Client: How does a nanobody grip a site made mostly of loops, where aromatic and aliphatic side chains mingle with hydroxyls and backbone groups that need hydrogen-bond partners? My target is a Eubacteriales topoisomerase, possibly just one domain.

Target: MPTKRSGPLVGKCPKCGNNIVLKKSFYGCSNYPECTFTLAEHFRKKKLTKTNVKELLEGKETLVKGIKTKDTQLIHATMIGLQHCKI

Starting nanobody: EVQLVESGGGLVQPGRSLTLSCAASGFTSDYPHAGWYRQAPGKQRELVAAIMGDDPHYADSVKGRFTISRDNAKNSIYLQMNSLRPEDTALYYCARQYWEDVVQEMVWGQGTQVTVSS

Computed backbone of the complex, before any changes:
Amino acid sequence: MPTKRSGPLVGKCPKCGNNIVLKKSFYGCSNYPECTFTLAEHFRKKKLTKTNVKELLEGKETLVKGIKTKDTQLIHATMIGLQHCKI
Amino acid sequence: EVQLVESGGGLVQPGRSLTLSCAASGFTSDYPHAGWYRQAPGKQRELVAAIMGDDPHYADSVKGRFTISRDNAKNSIYLQMNSLRPEDTALYYCARQYWEDVVQEMVWGQGTQVTVSS
């Protein structure tokens, strides 16, 4: 069975299967530098929730609410895995 | 367009030093990973040094001899190579990560040759 790494566990790396952890300002693979997978903490200046990040790492849809546009409007985006977003 | 340009390679005698530079252009966001890789003839490309934030990492074969650094004001990373050995002979590549939305992408330079020979 794989051994979990101590510290703040977020999910599994989609590239290599090792744990993803929160670093100072982004999520990174615990197998760095052998695996350089990272995930930004923000999407369009909106901080991703723990649920958003977990769902993205699992390849699921996740809803990001409250994205501020240039016109100060709030919109939603649905991110589908690590590929694309829908507004 | 994003680009990386390496410089500083050359032919040197064993025991000498070189500084490699990697200038980045076209990047609009910060980056989590930058690194120097090398490939000798007939071998696979290998990591030499990496930096994430202010956190350097080195291959065992270069620890104590090479130092990676970055200068965010000049949008550059460097590799100081001291006490060079013939086995350090390789094509050296700079690589830098950036995010497209939340997902990382990797950009590579064309490489700069380092040859260490008597």

Consultant: The structures and outcomes here are computed predictions, plausible but unconfirmed by measurement. Numbering runs sequentially along each chain, with no antibody scheme. Each design is compared with the best so far, the template.

Client: What does W99L in CDR3 do?

Consultant: The modelled interface deteriorates. Tryptophan lies against target F26, T38, L39 and A40 and hydrogen-bonds to T38. The leucine design has no reliable placement, so lost coverage is only a plausible explanation.

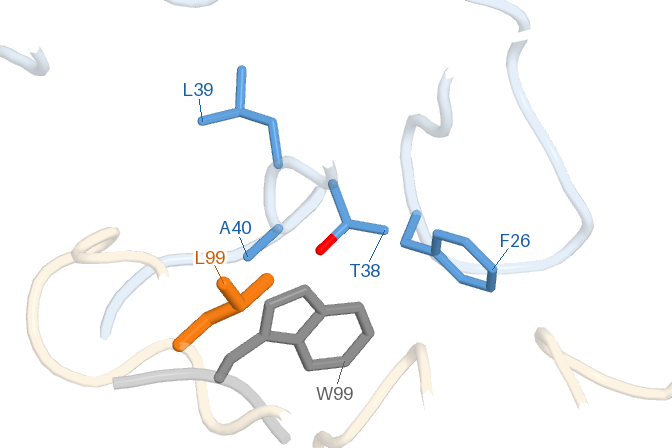
W99L beside target F26, T38, L39 and A40, with the old side chain gray, the new orange and the target blue. Throughout, dashed lines are the polar contacts of just the one model drawn; the text follows the consensus of the predictions, so the two can differ.

Client: And D101L, in the same loop?

Consultant: Here too the modelled interface deteriorates. Aspartate touches target F43 and forms a salt bridge with R44. With leucine the binding geometry is uncertain, leaving the cause open.

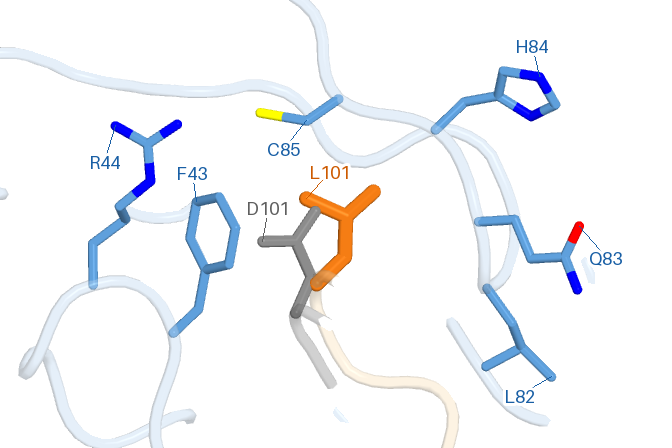
D101L near target F43 and R44.

Client: What about H33Y in CDR1?

Consultant: The modelled interface improves, and this becomes the template. Tyrosine keeps histidine's packing against target Y32 and T36, though not its hydrogen bond to Y32. Binder A50 gains a backbone hydrogen bond to that residue and binder M52 reaches target T36 and T38, while binder L47 and Q97 lose some packing. The larger ring may help its neighbours settle.

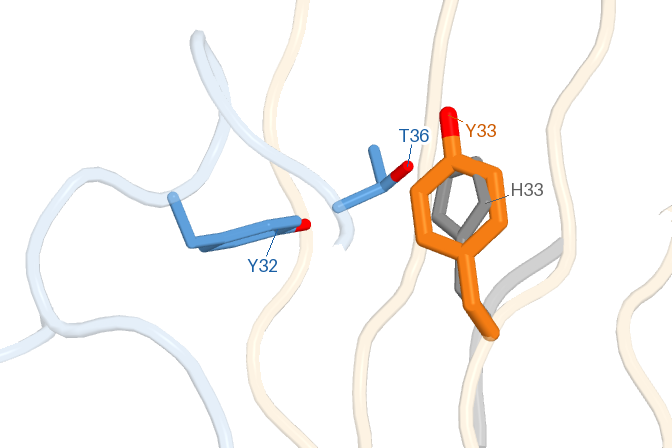
H33Y beside target Y32 and T36.

Client: How do I51F and D55W fare together in CDR2?

Consultant: The modelled interface deteriorates sharply. Isoleucine only grazes target Y32, while aspartate rests against it and hydrogen-bonds to it through the backbone. No dependable arrangement emerges afterwards. Two bulky rings may crowd the loop, but neither can be blamed alone.

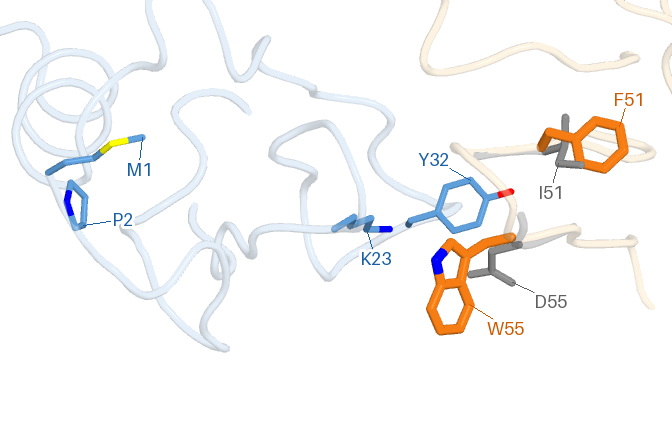
I51F and D55W near target K23 and Y32.

Client: What happens with D101V?

Consultant: The modelled interface holds about level, so the template stays. Valine still touches target F43 but loses the salt bridge to R44, suggesting that charge pair is dispensable.

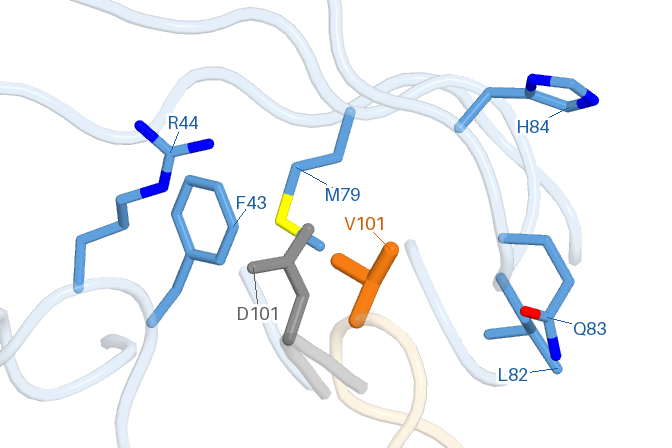
D101V near target F43, R44 and M79.

Client: And Q97N with D101E, both in CDR3?

Consultant: Together they make the modelled interface deteriorate. Glutamate preserves the contacts with target F43 and R44. Asparagine keeps glutamine's hydrogen bond to target T38 but loses the one to the T36 backbone, and binder M52 leaves target K23. The shorter amide may lack reach, although its effect is not isolated.

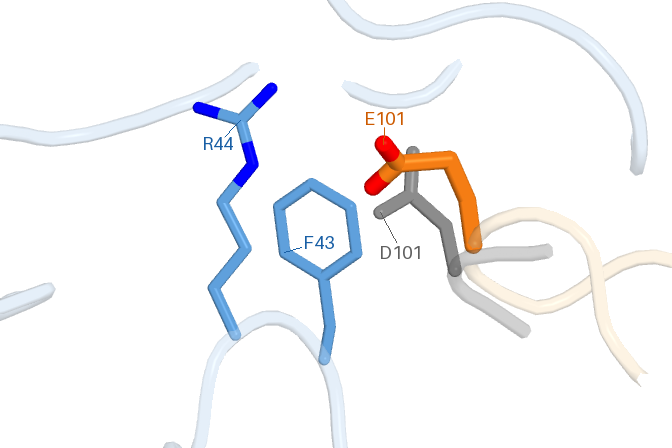
D101E beside target F43 and R44.

Client: What does P32D do in CDR1?

Consultant: The modelled interface deteriorates. Proline sits against target F26 and T38, whereas aspartate merely brushes T38. Binder M52, D55 and W99 each lose packing, though binder Y31 and L47 gain some. A carboxylate probably suits this aromatic neighbourhood less than proline's nonpolar ring.

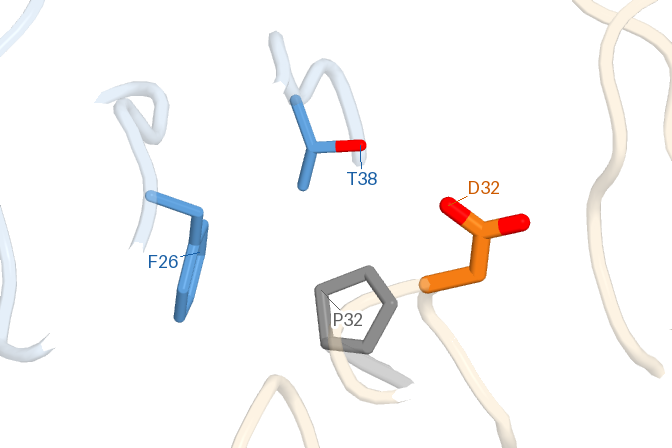
P32D beside target F26 and T38.

Client: And nearby D30N?

Consultant: The modelled interface is essentially unchanged, and the substitution is left out. Neither residue holds a lasting contact with the target, which may explain why removing the charge matters little.

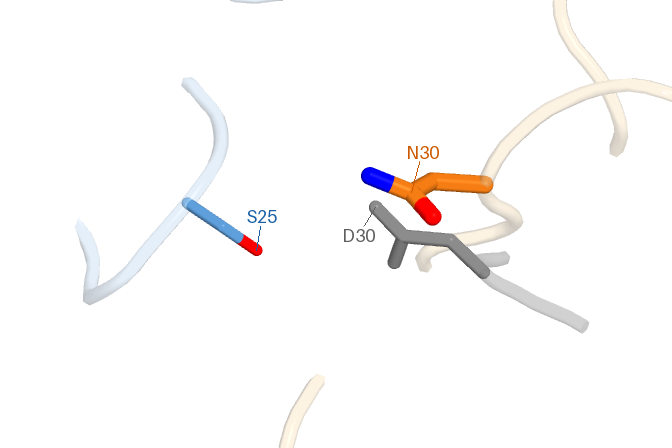
D30N near target S25.

Client: How about V103F in CDR3?

Consultant: The modelled interface improves, giving a new template. Valine touches target L82, while phenylalanine reaches L39, L56 and M79, apparently filling that hydrophobic patch more fully. The gain comes despite losing binder A50's hydrogen bond and binder D101's salt bridge.

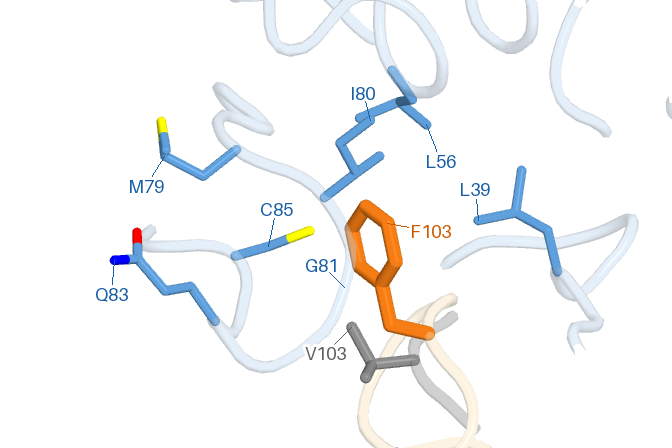
V103F among target L39, L56 and M79.

Client: What does D101T do on this template?

Consultant: It leaves the modelled interface about the same and is not kept. Threonine, like aspartate, touches target F43. Binder F103 also picks up target F37, without evident benefit.

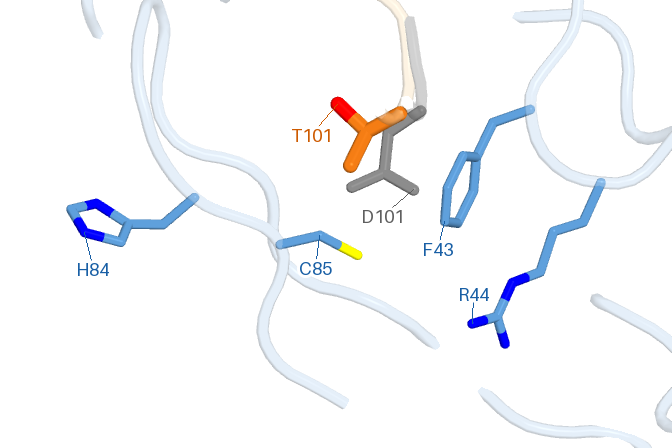
D101T near target F43 and R44.

Client: And W99F?

Consultant: The modelled interface holds steady, and tryptophan stays. Phenylalanine covers target F26, T38, L39 and A40 without the hydrogen bond to T38, while binder A50 gains contacts with target Y32. Given leucine's result, a broad aromatic face seems more important than that bond.

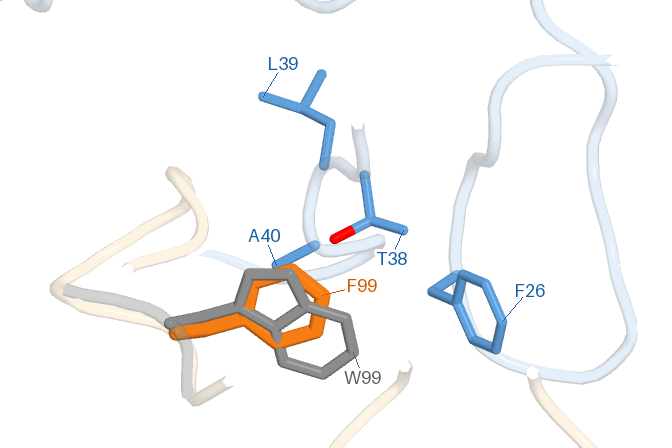
W99F beside target F26, T38, L39 and A40.

Client: What about Q104P with E105K, further along CDR3?

Consultant: With this pair the modelled interface improves, and both enter the template. Glutamine touches target T38, and proline touches F37 as well. Glutamate skims target H84, whereas lysine finds no steady partner. Proline may add packing and stiffen the loop, but the charge reversal could also contribute.

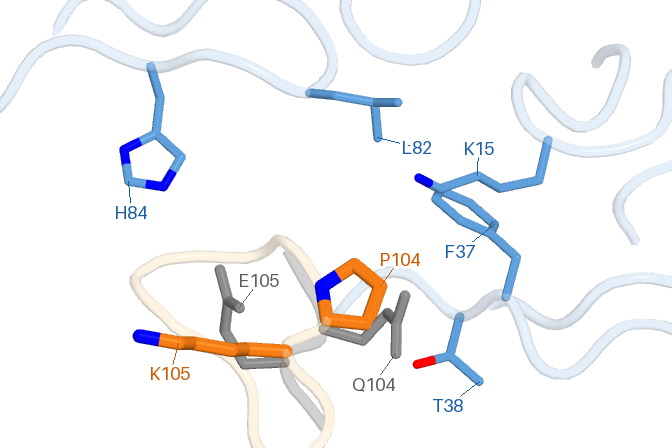
Q104P and E105K near target F37, T38 and H84.

Client: What happens with W99G?

Consultant: The modelled interface deteriorates severely. Glycine holds none of tryptophan's contacts with target F26, T38, L39 and A40. Binder P104 also loses target F37 and T38, and binder M52 loses target K23, suggesting that the ring supports the surrounding interface.

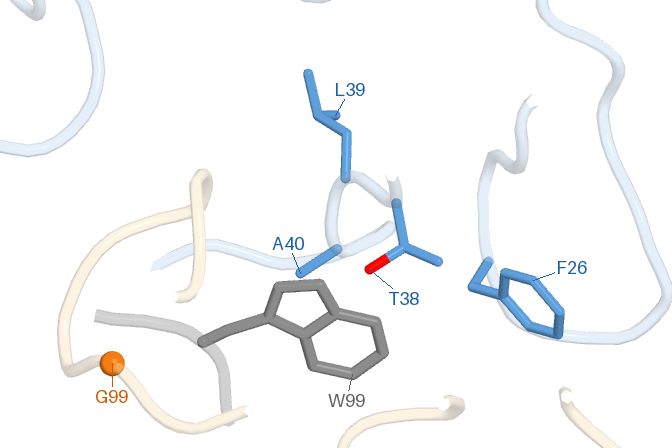
W99G beside target F26, T38, L39 and A40.

Client: And W99A?

Consultant: Again the modelled interface deteriorates greatly. Alanine loses the same ring contacts, and binder V102 gives up its packing and backbone hydrogen bond with target A40, though it gains L56. Since alanine is less flexible than glycine, the missing ring is the likelier shared cause.

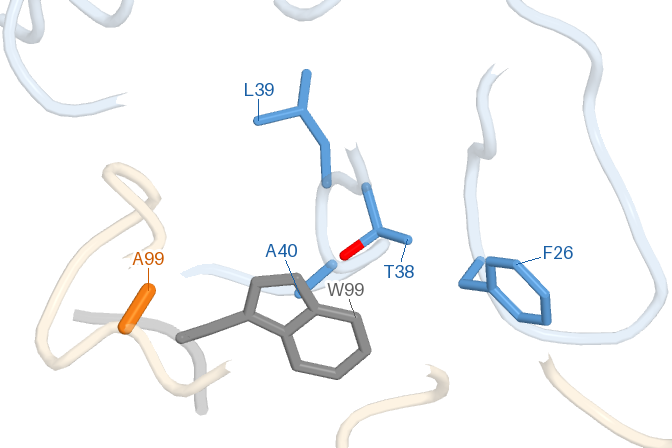
W99A beside target F26, T38, L39 and A40.

Client: How does A34S in CDR1 fare with D101G?

Consultant: The modelled interface improves, and both are carried forward. Neither alanine nor serine steadily touches the target. Glycine trades aspartate's packing against target F43 for faint contact with A40 and F43, while binder framework residue L47 regains target P33. These contacts do not clearly explain the gain, and the credit belongs to the pair.

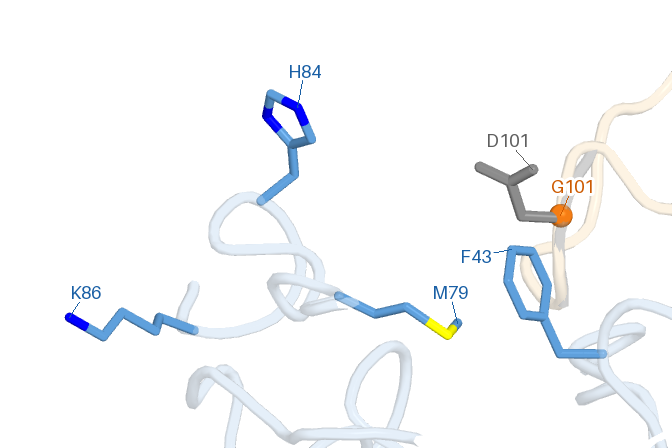
D101G near target F43 and M79.

Client: What about M52Y in CDR2?

Consultant: The modelled interface is little changed, so methionine remains. Both residues lie against target K23, F26, Y32, T36 and T38. Tyrosine adds target G28 and hydrogen bonds to the C29 and F37 backbones, but drops a backbone hydrogen bond to Y32. Binder W99 gains packing and binder L47 loses it, so the changes may cancel.

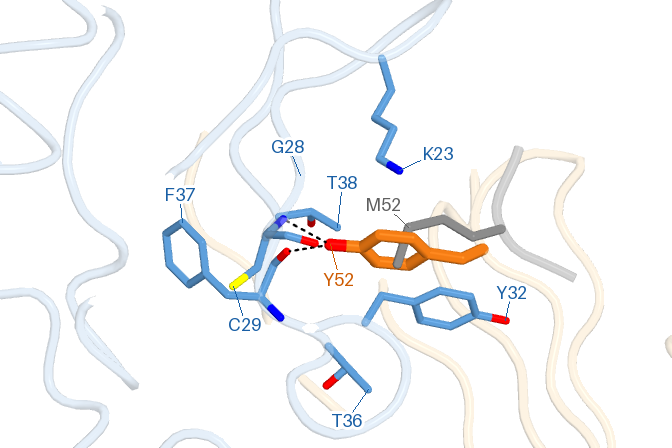
M52Y among target K23, G28, C29, Y32 and F37.

Client: Which design is best overall?

Consultant: The one carrying H33Y, A34S, D101G, V103F, Q104P and E105K. Its modelled interface improves greatly on the start and is predicted with confidence.

Its sequence: EVQLVESGGGLVQPGRSLTLSCAASGFTSDYPYSGWYRQAPGKQRELVAAIMGDDPHYADSVKGRFTISRDNAKNSIYLQMNSLRPEDTALYYCARQYWEGVFPKMVWGQGTQVTVSS

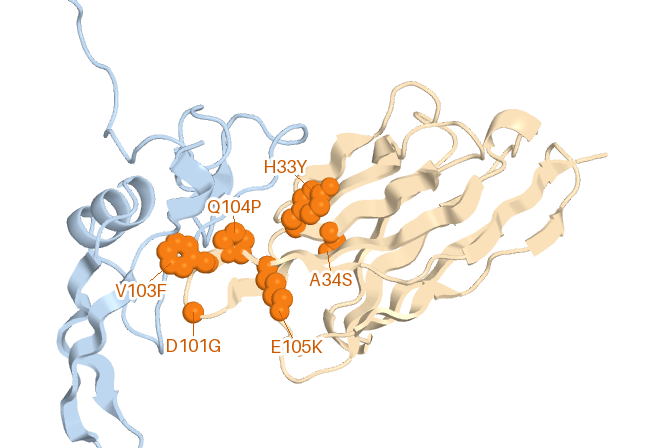
The final complex, with the target pale blue, the binder pale orange and side chains that differ from the start as orange spheres.

Client: So what does this target want from a binder?

Consultant: The predictions favor an aromatic ring at binder position 99, tryptophan or phenylalanine, over target F26, L39 and A40. They favor phenylalanine at 103 against target L39 and L56, beside binder V102, which adds nonpolar packing and a backbone hydrogen bond to target A40. Binder P104, introduced with K105, covers target F37 and T38.

Around target F26, Y32 and T36, the favored binder residues are proline at 32, tyrosine at 33 and methionine or tyrosine at 52. Binder Q97 supplies hydrogen bonds to target T36 and T38. Position 101 needs no charge and accepts valine, threonine or, alongside S34, glycine.

The predictions argue against small or aliphatic residues at 99, aspartate at 32, leucine at 101, and the pairs I51F with D55W and Q97N with D101E.